Researcher: How can a small helical binder grip a site that mixes greasy, aromatic strands with glycine-rich loops, where there is often only backbone to hold? The target is a DUF1579 domain-containing protein from Novosphingobium sp. 9U.

Target sequence: MMRFACAAALAAVSVSASAQVQAPDAGAQKAGMEKLAALDGEWRGHATVLQSGGGAPLSLVHTERVGTMLDGTIRIIEGRSYKPDGSAGGFNAFAIISYDAARSSYAMQSYAGGRAGSFTLVATATGFEWTMPAGPAAHIRHVATLSGKHWHEDSLYEAEGKSPVKVFTMDLDRIGDNAWPGAGAVTPNP

Starting binder: SEREEIEDRAVDLLAKLFQLMFELYYTSKDNDDEGDKEEEALQEKFEKLIEEIAELRKELEEEQ

The two are predicted to dock like this:
Amino acid sequence: MMRFACAAALAAVSVSASAQVQAPDAGAQKAGMEKLAALDGEWRGHATVLQSGGGAPLSLVHTERVGTMLDGTIRIIEGRSYKPDGSAGGFNAFAIISYDAARSSYAMQSYAGGRAGSFTLVATATGFEWTMPAGPAAHIRHVATLSGKHWHEDSLYEAEGKSPVKVFTMDLDRIGDNAWPGAGAVTPNP
Amino acid sequence: SEREEIEDRAVDLLAKLFQLMFELYYTSKDNDDEGDKEEEALQEKFEKLIEEIAELRKELEEEQ
Repeated sequence: MMRFACAAALAAVSVSASAQVQAPDAGAQKAGMEKLAALDGEWRGHATVLQSGGGAPLSLVHTERVGTMLDGTIRIIEGRSYKPDGSAGGFNAFAIISYDAARSSYAMQSYAGGRAGSFTLVATATGFEWTMPAGPAAHIRHVATLSGKHWHEDSLYEAEGKSPVKVFTMDLDRIGDNAWPGAGAVTPNP
Repeated sequence: SEREEIEDRAVDLLAKLFQLMFELYYTSKDNDDEGDKEEEALQEKFEKLIEEIAELRKELEEEQ
């Protein structure tokens, strides 16, 4: 029986670019993630597009579910929108949130529509905020407020020289304490 | 029905809005001359889509 360890990677080759990387602190990661614990569970309500201005509200049914993995060091989130009749509403996104103790902030890896993105998320006294670039001198700022069993979130398009536009609003009520992922870990034995 | 057709158009526009938001993110990470021009073009599409959605909301109000 021949097992060869492939030890061709030398520390000297990989070290220079990341020489100051600190070892992960799982305790700090768990503690940071506890600040987002109010997100856990299942949520249902409505998402409204372009809330400001004239015209009838354009709203979809919206759901979110949030759970933890890796002993509470990450959270996973899935959002879905539906037409009023319950059929697919064209939005489905998944994200993984982790805590960066060195920066006292959260990293969010988001996946939707065949695309992936990395974003920084900051906890606030009442919820969280995050931003994404939206062109030269422009961004979309997301501001979430959690209050008891209610999750309100505004998404604002902010461009230099223009008035902010509220492009998206989410209003959700917490409807359950799901244990997502529901199946749990695969056991080592039958 | 005409309301169902408007709602289907709204779902399609919403999906396009989110797609453009992610494309703007990818383009902004490329921070070069070609990336800057592509980002400007995507931003124009995004703003145009916002206007289209605003017009659709007016159509929905008239159907109520």

Modeller: Every structure and outcome here is computed, with no experimental check. Each round edits the running best and is compared with it.

Researcher: Take L24W. The binder's Leu24 rests on target Ala134.

Modeller: It ranks about the same. Trp24 finds no steady partner and nearby contacts shuffle, so the extra bulk seems to add nothing. The starting design stays.

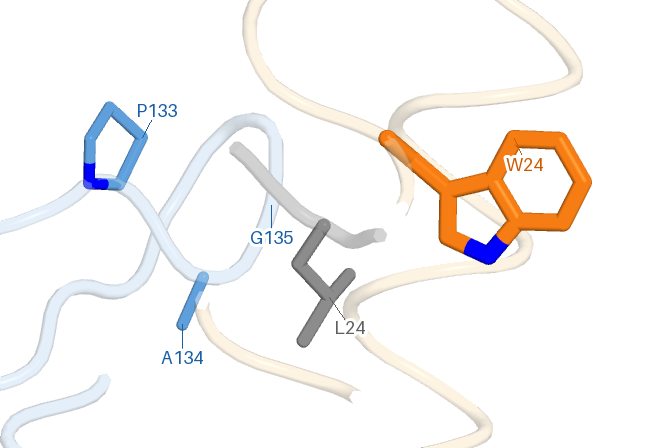
L24W near target Pro133, Ala134 and Gly135, with the old side chain gray, the new one orange and target residues blue. The close-ups each come from a single predicted structure, whose polar contacts are dashed; the discussion ignores those that don't recur across predictions.

Researcher: What about R57K? Binder Arg57 hydrogen-bonds to the target's backbone along the loop from Leu50 to Ala56.

Modeller: This is predicted to bind more tightly and becomes the running best. Lys57 bonds to the backbone of target Val49 and Leu50, still lying against Gly55 and Leu58. Its compact amine may fit the loop better, though the contacts alone don't explain the gain.

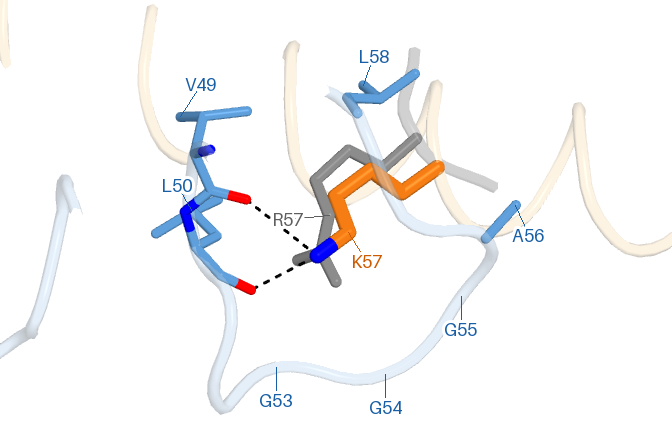
R57K beside target Val49, Leu50, Gly55, Ala56 and Leu58.

Researcher: Q43I+K57L changes that lysine along with binder Gln43, which touches target Gly135 and hydrogen-bonds to Tyr157.

Modeller: It ranks far lower, with no reliable placement on the target. Neither new side chain can hydrogen-bond, a plausible cause, but their effects can't be separated.

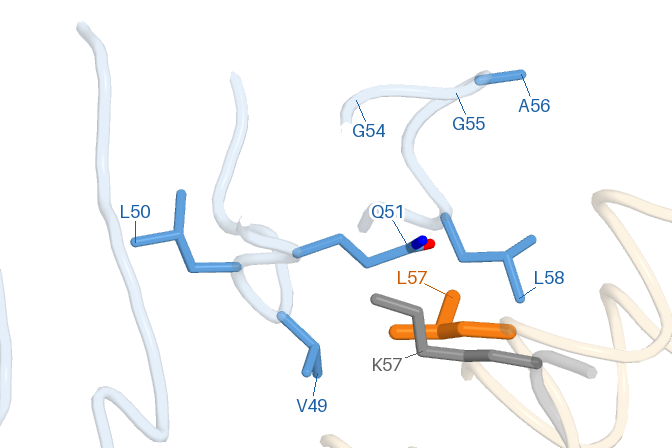
K57L with target Val49, Leu50, Gly55 and Ala56.

Researcher: And K58E? The binder's Lys58 only grazes target Gly55.

Modeller: Computed binding is essentially unchanged, and the edit isn't kept. Glu58 is just as peripheral, which probably explains why reversing the charge matters so little.

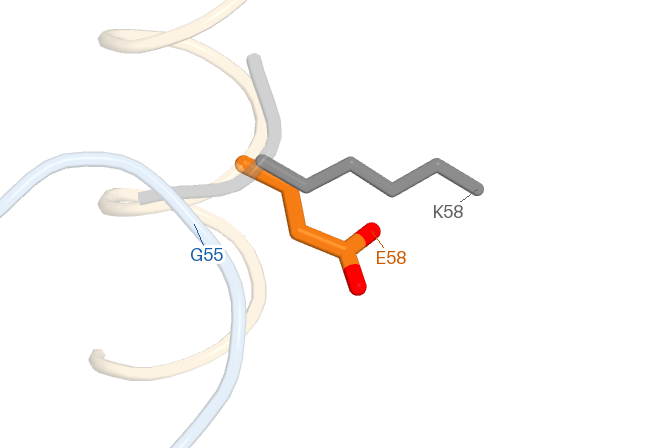
K58E next to target Gly55.

Researcher: In Y25F+A54I, binder Tyr25 lies against target Gly117, Phe119 and Pro133 and bonds to the Ser118 backbone. Binder Ala54 brushes target Leu50.

Modeller: The pair is predicted to bind worse. Phe25 loses the hydrogen bond and the Pro133 contact, while Ile54 remains marginal. The missing hydroxyl may matter, though it isn't tested alone.

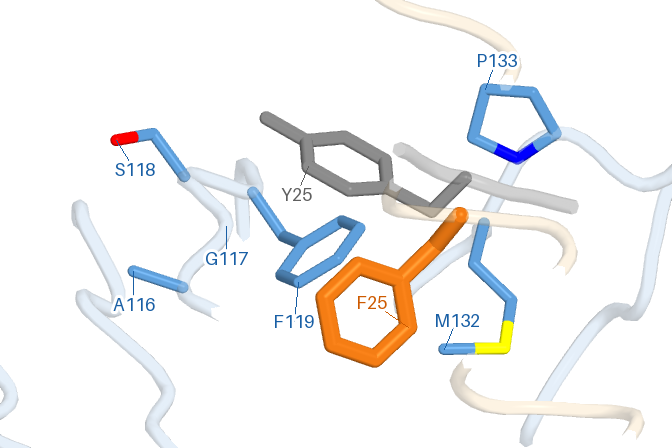
Y25F near target Gly117, Ser118, Phe119 and Pro133.

Researcher: How does Q43M+I50A fare? Binder Gln43 bonds to target Tyr157, and binder Ile50 sits against target Leu50 and Val167.

Modeller: Computed binding goes down sharply, and the binding arrangement becomes uncertain. Losing a polar partner, nonpolar bulk, or both could be responsible.

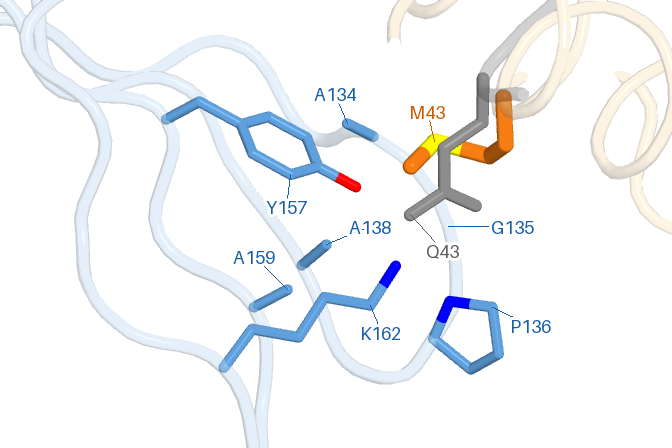
Q43M near target Gly135, Pro136 and Tyr157.

Researcher: Y25S+I50M replaces that isoleucine and the binder tyrosine beside target Phe119 and Pro133.

Modeller: It ranks higher, and both edits carry forward. Ser25 touches target Met132 and bonds to the Pro133 backbone. Met50 keeps the old contacts and reaches Tyr157, while binder Phe22 gains target Ala93. A smaller residue at 25 may let the helix settle, but either edit could account for the gain.

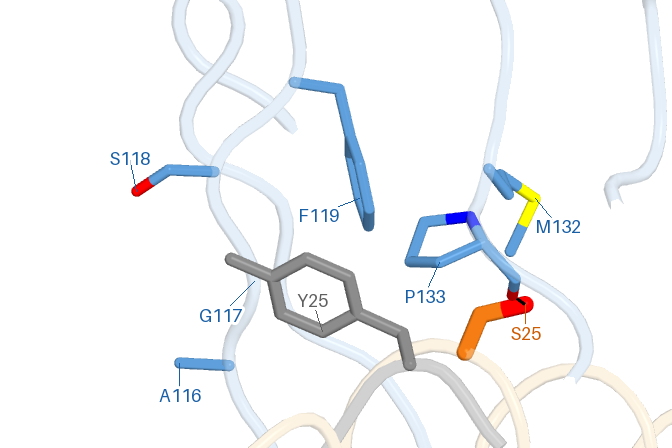
Y25S with target Ser118, Phe119, Met132 and Pro133.

Researcher: Then S25L+E40V? Binder Ser25 has that backbone bond, and binder Glu40 leans on target Pro136.

Modeller: This is predicted to bind much more weakly. Val40 still touches Pro136. Leu25 reaches target Phe119, Trp130 and Met132 but gives up the hydrogen bond. As with phenylalanine, a purely nonpolar side chain may suit this spot poorly, though the second edit clouds that inference.

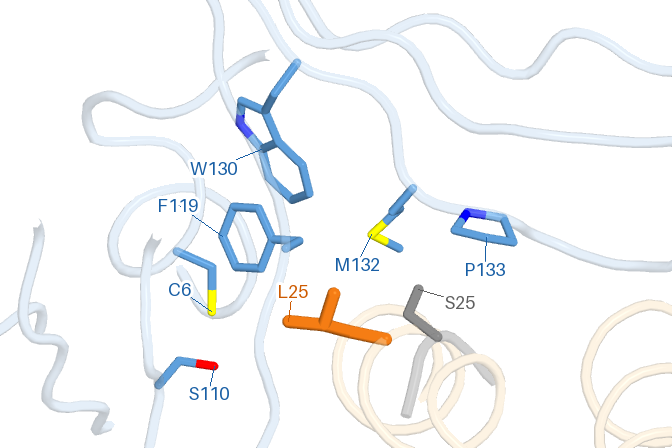
S25L beside target Phe119, Trp130, Met132 and Pro133.

Researcher: Consider L14M+F46V. Binder Leu14 meets target Val49, Leu58 and Leu60, while binder Phe46 covers target Ile140 and Tyr157.

Modeller: That ranks lower. Met14 keeps those contacts and adds Ser59, but Val46 has no lasting target contact. Valine is probably too short to replace the ring.

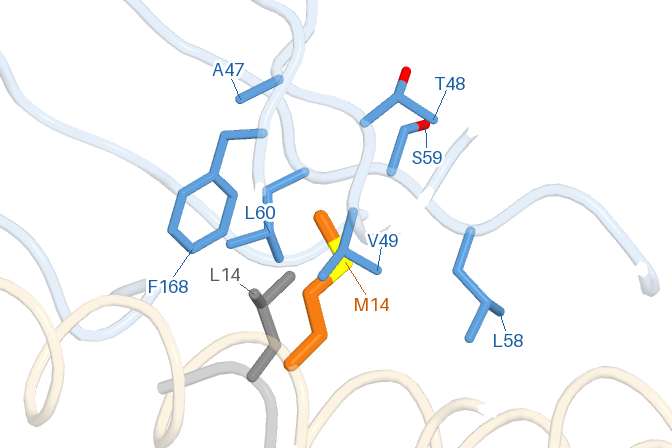
L14M among target Val49, Leu58, Ser59 and Leu60.

Researcher: What of D12E+E47Q? Binder Asp12 forms a salt bridge with target Lys83. Binder Glu47 forms one with target Lys162 and bonds to Tyr157.

Modeller: The design is predicted to bind far worse. Gln47 keeps the Tyr157 bond, but both salt bridges vanish. Glutamine lacks the charge, and the longer Glu12 may misplace its own. Either loss could matter.

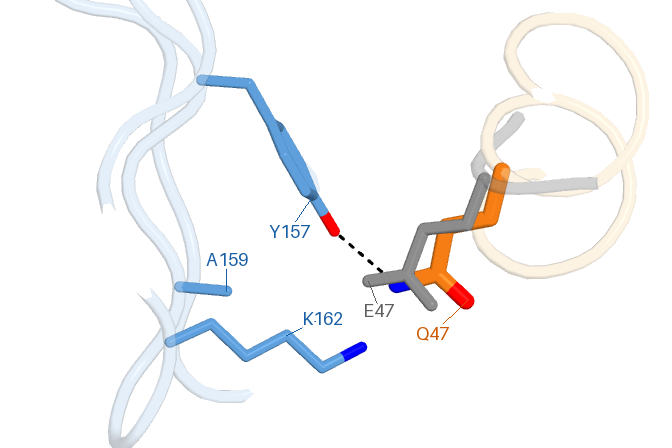
E47Q near target Tyr157, Ala159 and Lys162.

Researcher: E39D+E47K alters the same glutamate plus binder Glu39, which lies on target Gly135 and Pro136.

Modeller: Computed binding goes down steeply, leaving no trustworthy pose. Lys47 could repel target Lys162, and the shorter Asp39 might also contribute.

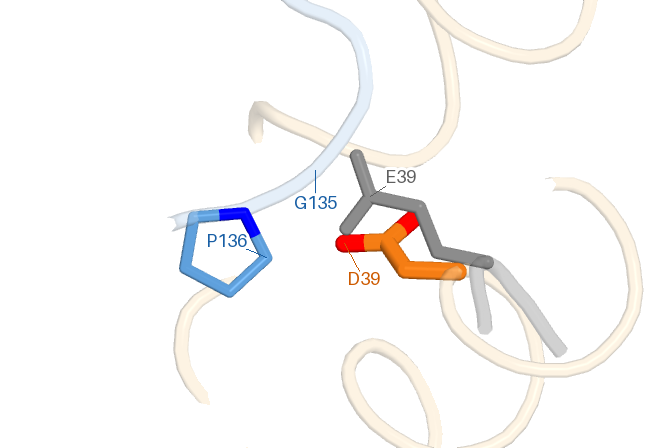
E39D beside target Gly135 and Pro136.

Researcher: And L17G+K57G? Binder Leu17 contacts target Phe168, and binder Lys57 holds the loop around target Gly55.

Modeller: It ranks much lower. Gly17 hardly reaches Phe168, and Gly57 retains only its backbone bond to target Ala56. Besides removing side-chain contacts, glycines tend to destabilize helices, which may add to the cost.

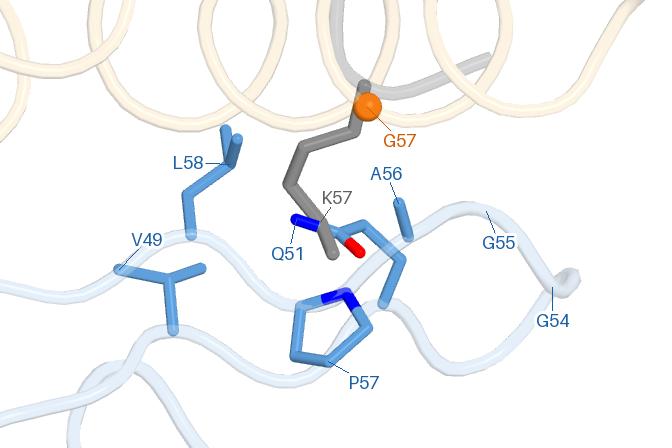
K57G near target Val49, Gly55, Ala56 and Leu58.

Researcher: F46M+K58T changes the binder's ring on target Ile140 and Tyr157, and its lysine skimming target Gly55.

Modeller: This is predicted to bind far more weakly. Met46 keeps Tyr157 but loses Ile140, and Thr58 stays at the edge. Since position 58 tolerated glutamate, the lost ring is the likelier cause, although threonine is also a poor helix former.

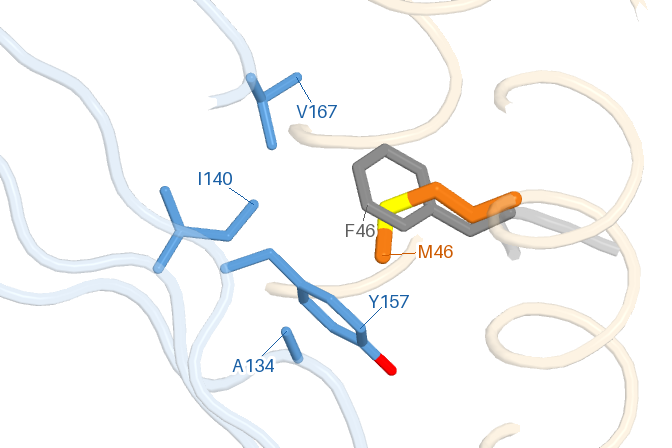
F46M with target Ile140, Tyr157 and Val167.

Researcher: How about L17R+E47I? Binder Leu17 rests on target Phe168, and binder Glu47 engages target Tyr157 and Lys162.

Modeller: It ranks far lower, and no dependable complex emerges. Putting charge at a greasy contact while removing it from a salt bridge could hurt at both places.

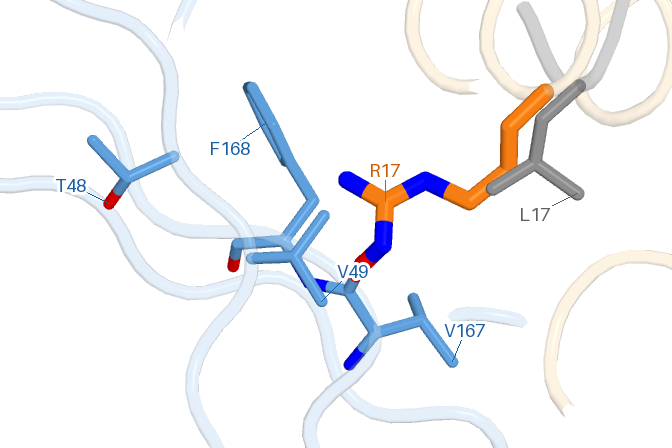
L17R near target Val49, Val167 and Phe168.

Researcher: E47K+E61M pairs a charge reversal opposite target Lys162 with replacing binder Glu61, which touches target Ala56 and bonds to the Gly55 backbone.

Modeller: Computed binding again goes down a long way, with the binder's position unresolved. Every pair replacing Glu47 fares badly, suggesting its charge matters, though it is never changed alone.

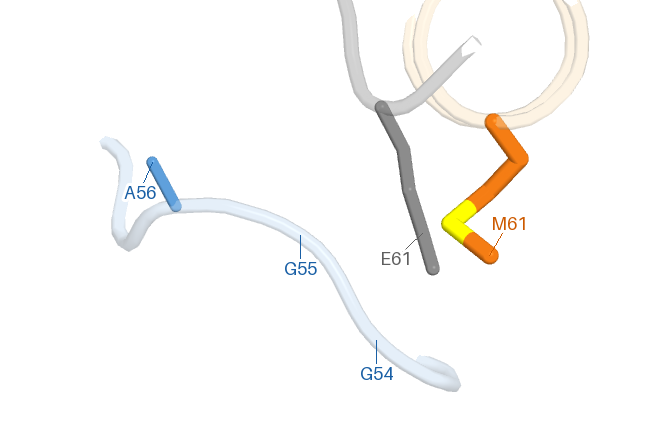
E61M beside target Gly54, Gly55 and Ala56.

Researcher: Take F22Y+Q43E. Binder Phe22 sits among target Phe91, Ala93, Ala112 and Met132, and binder Gln43 bonds to target Tyr157.

Modeller: The pair is predicted to bind much worse. Tyr22 loses both alanines, and Glu43 loses the Tyr157 bond. A hydroxyl may be unwelcome in that largely nonpolar pocket, but the change at 43 could equally be responsible.

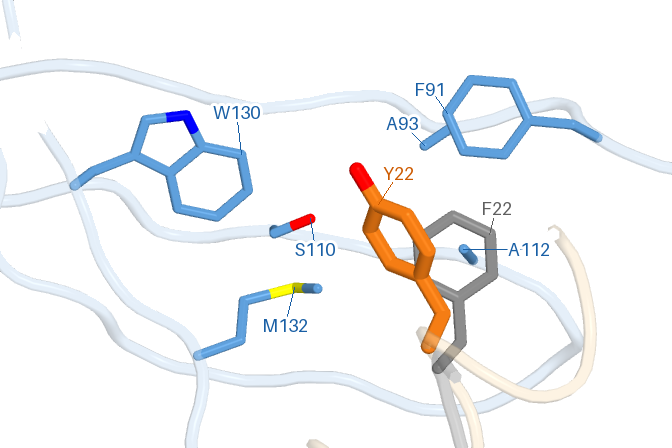
F22Y among target Phe91, Ala93, Ala112 and Met132.

Researcher: And F22W+Y26F? Binder Phe22 occupies that pocket, while binder Tyr26 bonds to target Ser110 and lies along Ala112, Arg115 and Phe119.

Modeller: This is predicted to bind better and becomes the running best. Trp22 keeps the old contacts and adds target Ser110, Phe119 and Trp130. Phe26 gives up the hydrogen bond but retains most of its packing. The larger indole plausibly fills the pocket more fully, perhaps helped by the neighboring hydroxyl's removal, so the credit belongs to the pair.

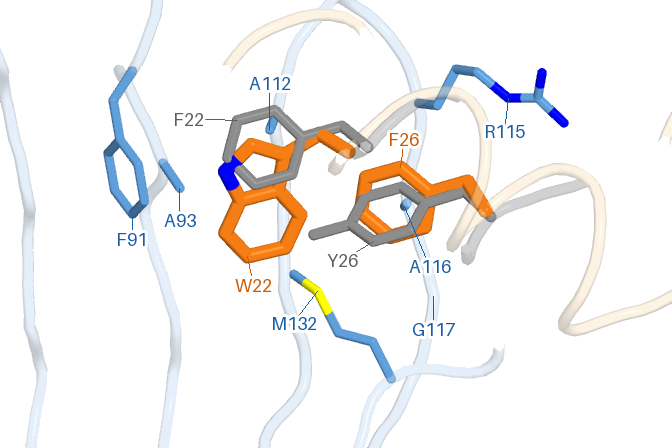
F22W+Y26F near target Phe91, Ala93, Ala112, Arg115 and Met132.

Researcher: Which design is best overall?

Modeller: That last one, carrying F22W+Y25S+Y26F+I50M+R57K. It ranks far higher than the start, and its interface is predicted with confidence.

Final binder: SEREEIEDRAVDLLAKLFQLMWELSFTSKDNDDEGDKEEEALQEKFEKLMEEIAELKKELEEEQ

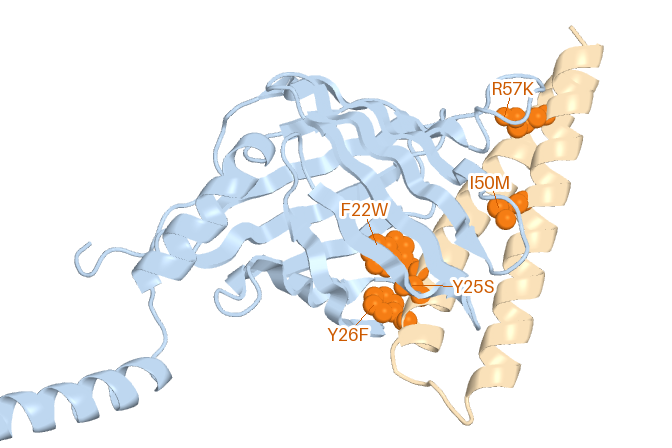
The whole final complex, with the target pale blue, the binder pale orange and side chains that differ from the start as orange spheres.

Researcher: So what does this target want from a binder?

Modeller: The predictions favor a broad nonpolar face with well-placed polar anchors. On the binder's first helix, Leu14, Leu17, Phe18 and Met21 cover the target's strands around Leu60, Phe91 and Phe168. Trp22 fills the pocket by target Ala93 and Trp130, with Phe26 alongside and a small serine at 25. On the second helix, they favor an aromatic ring at 46 over target Ile140 and Tyr157, and methionine at 50 against target Leu50 and Val167.

For anchors, they favor binder Asp12 and Glu47 opposite target Lys83 and Lys162, Gln43 bonding to target Tyr157, and Lys57 holding the loop backbone. Binder positions 24 and 58 offer little in the edits tried. Avoid shrinking the side chains at 17, 46 or 50, making 25, 43 or 57 purely nonpolar, adding a hydroxyl at 22, or removing the negative charge at 47. These cautions come from paired edits, so each remains an inference.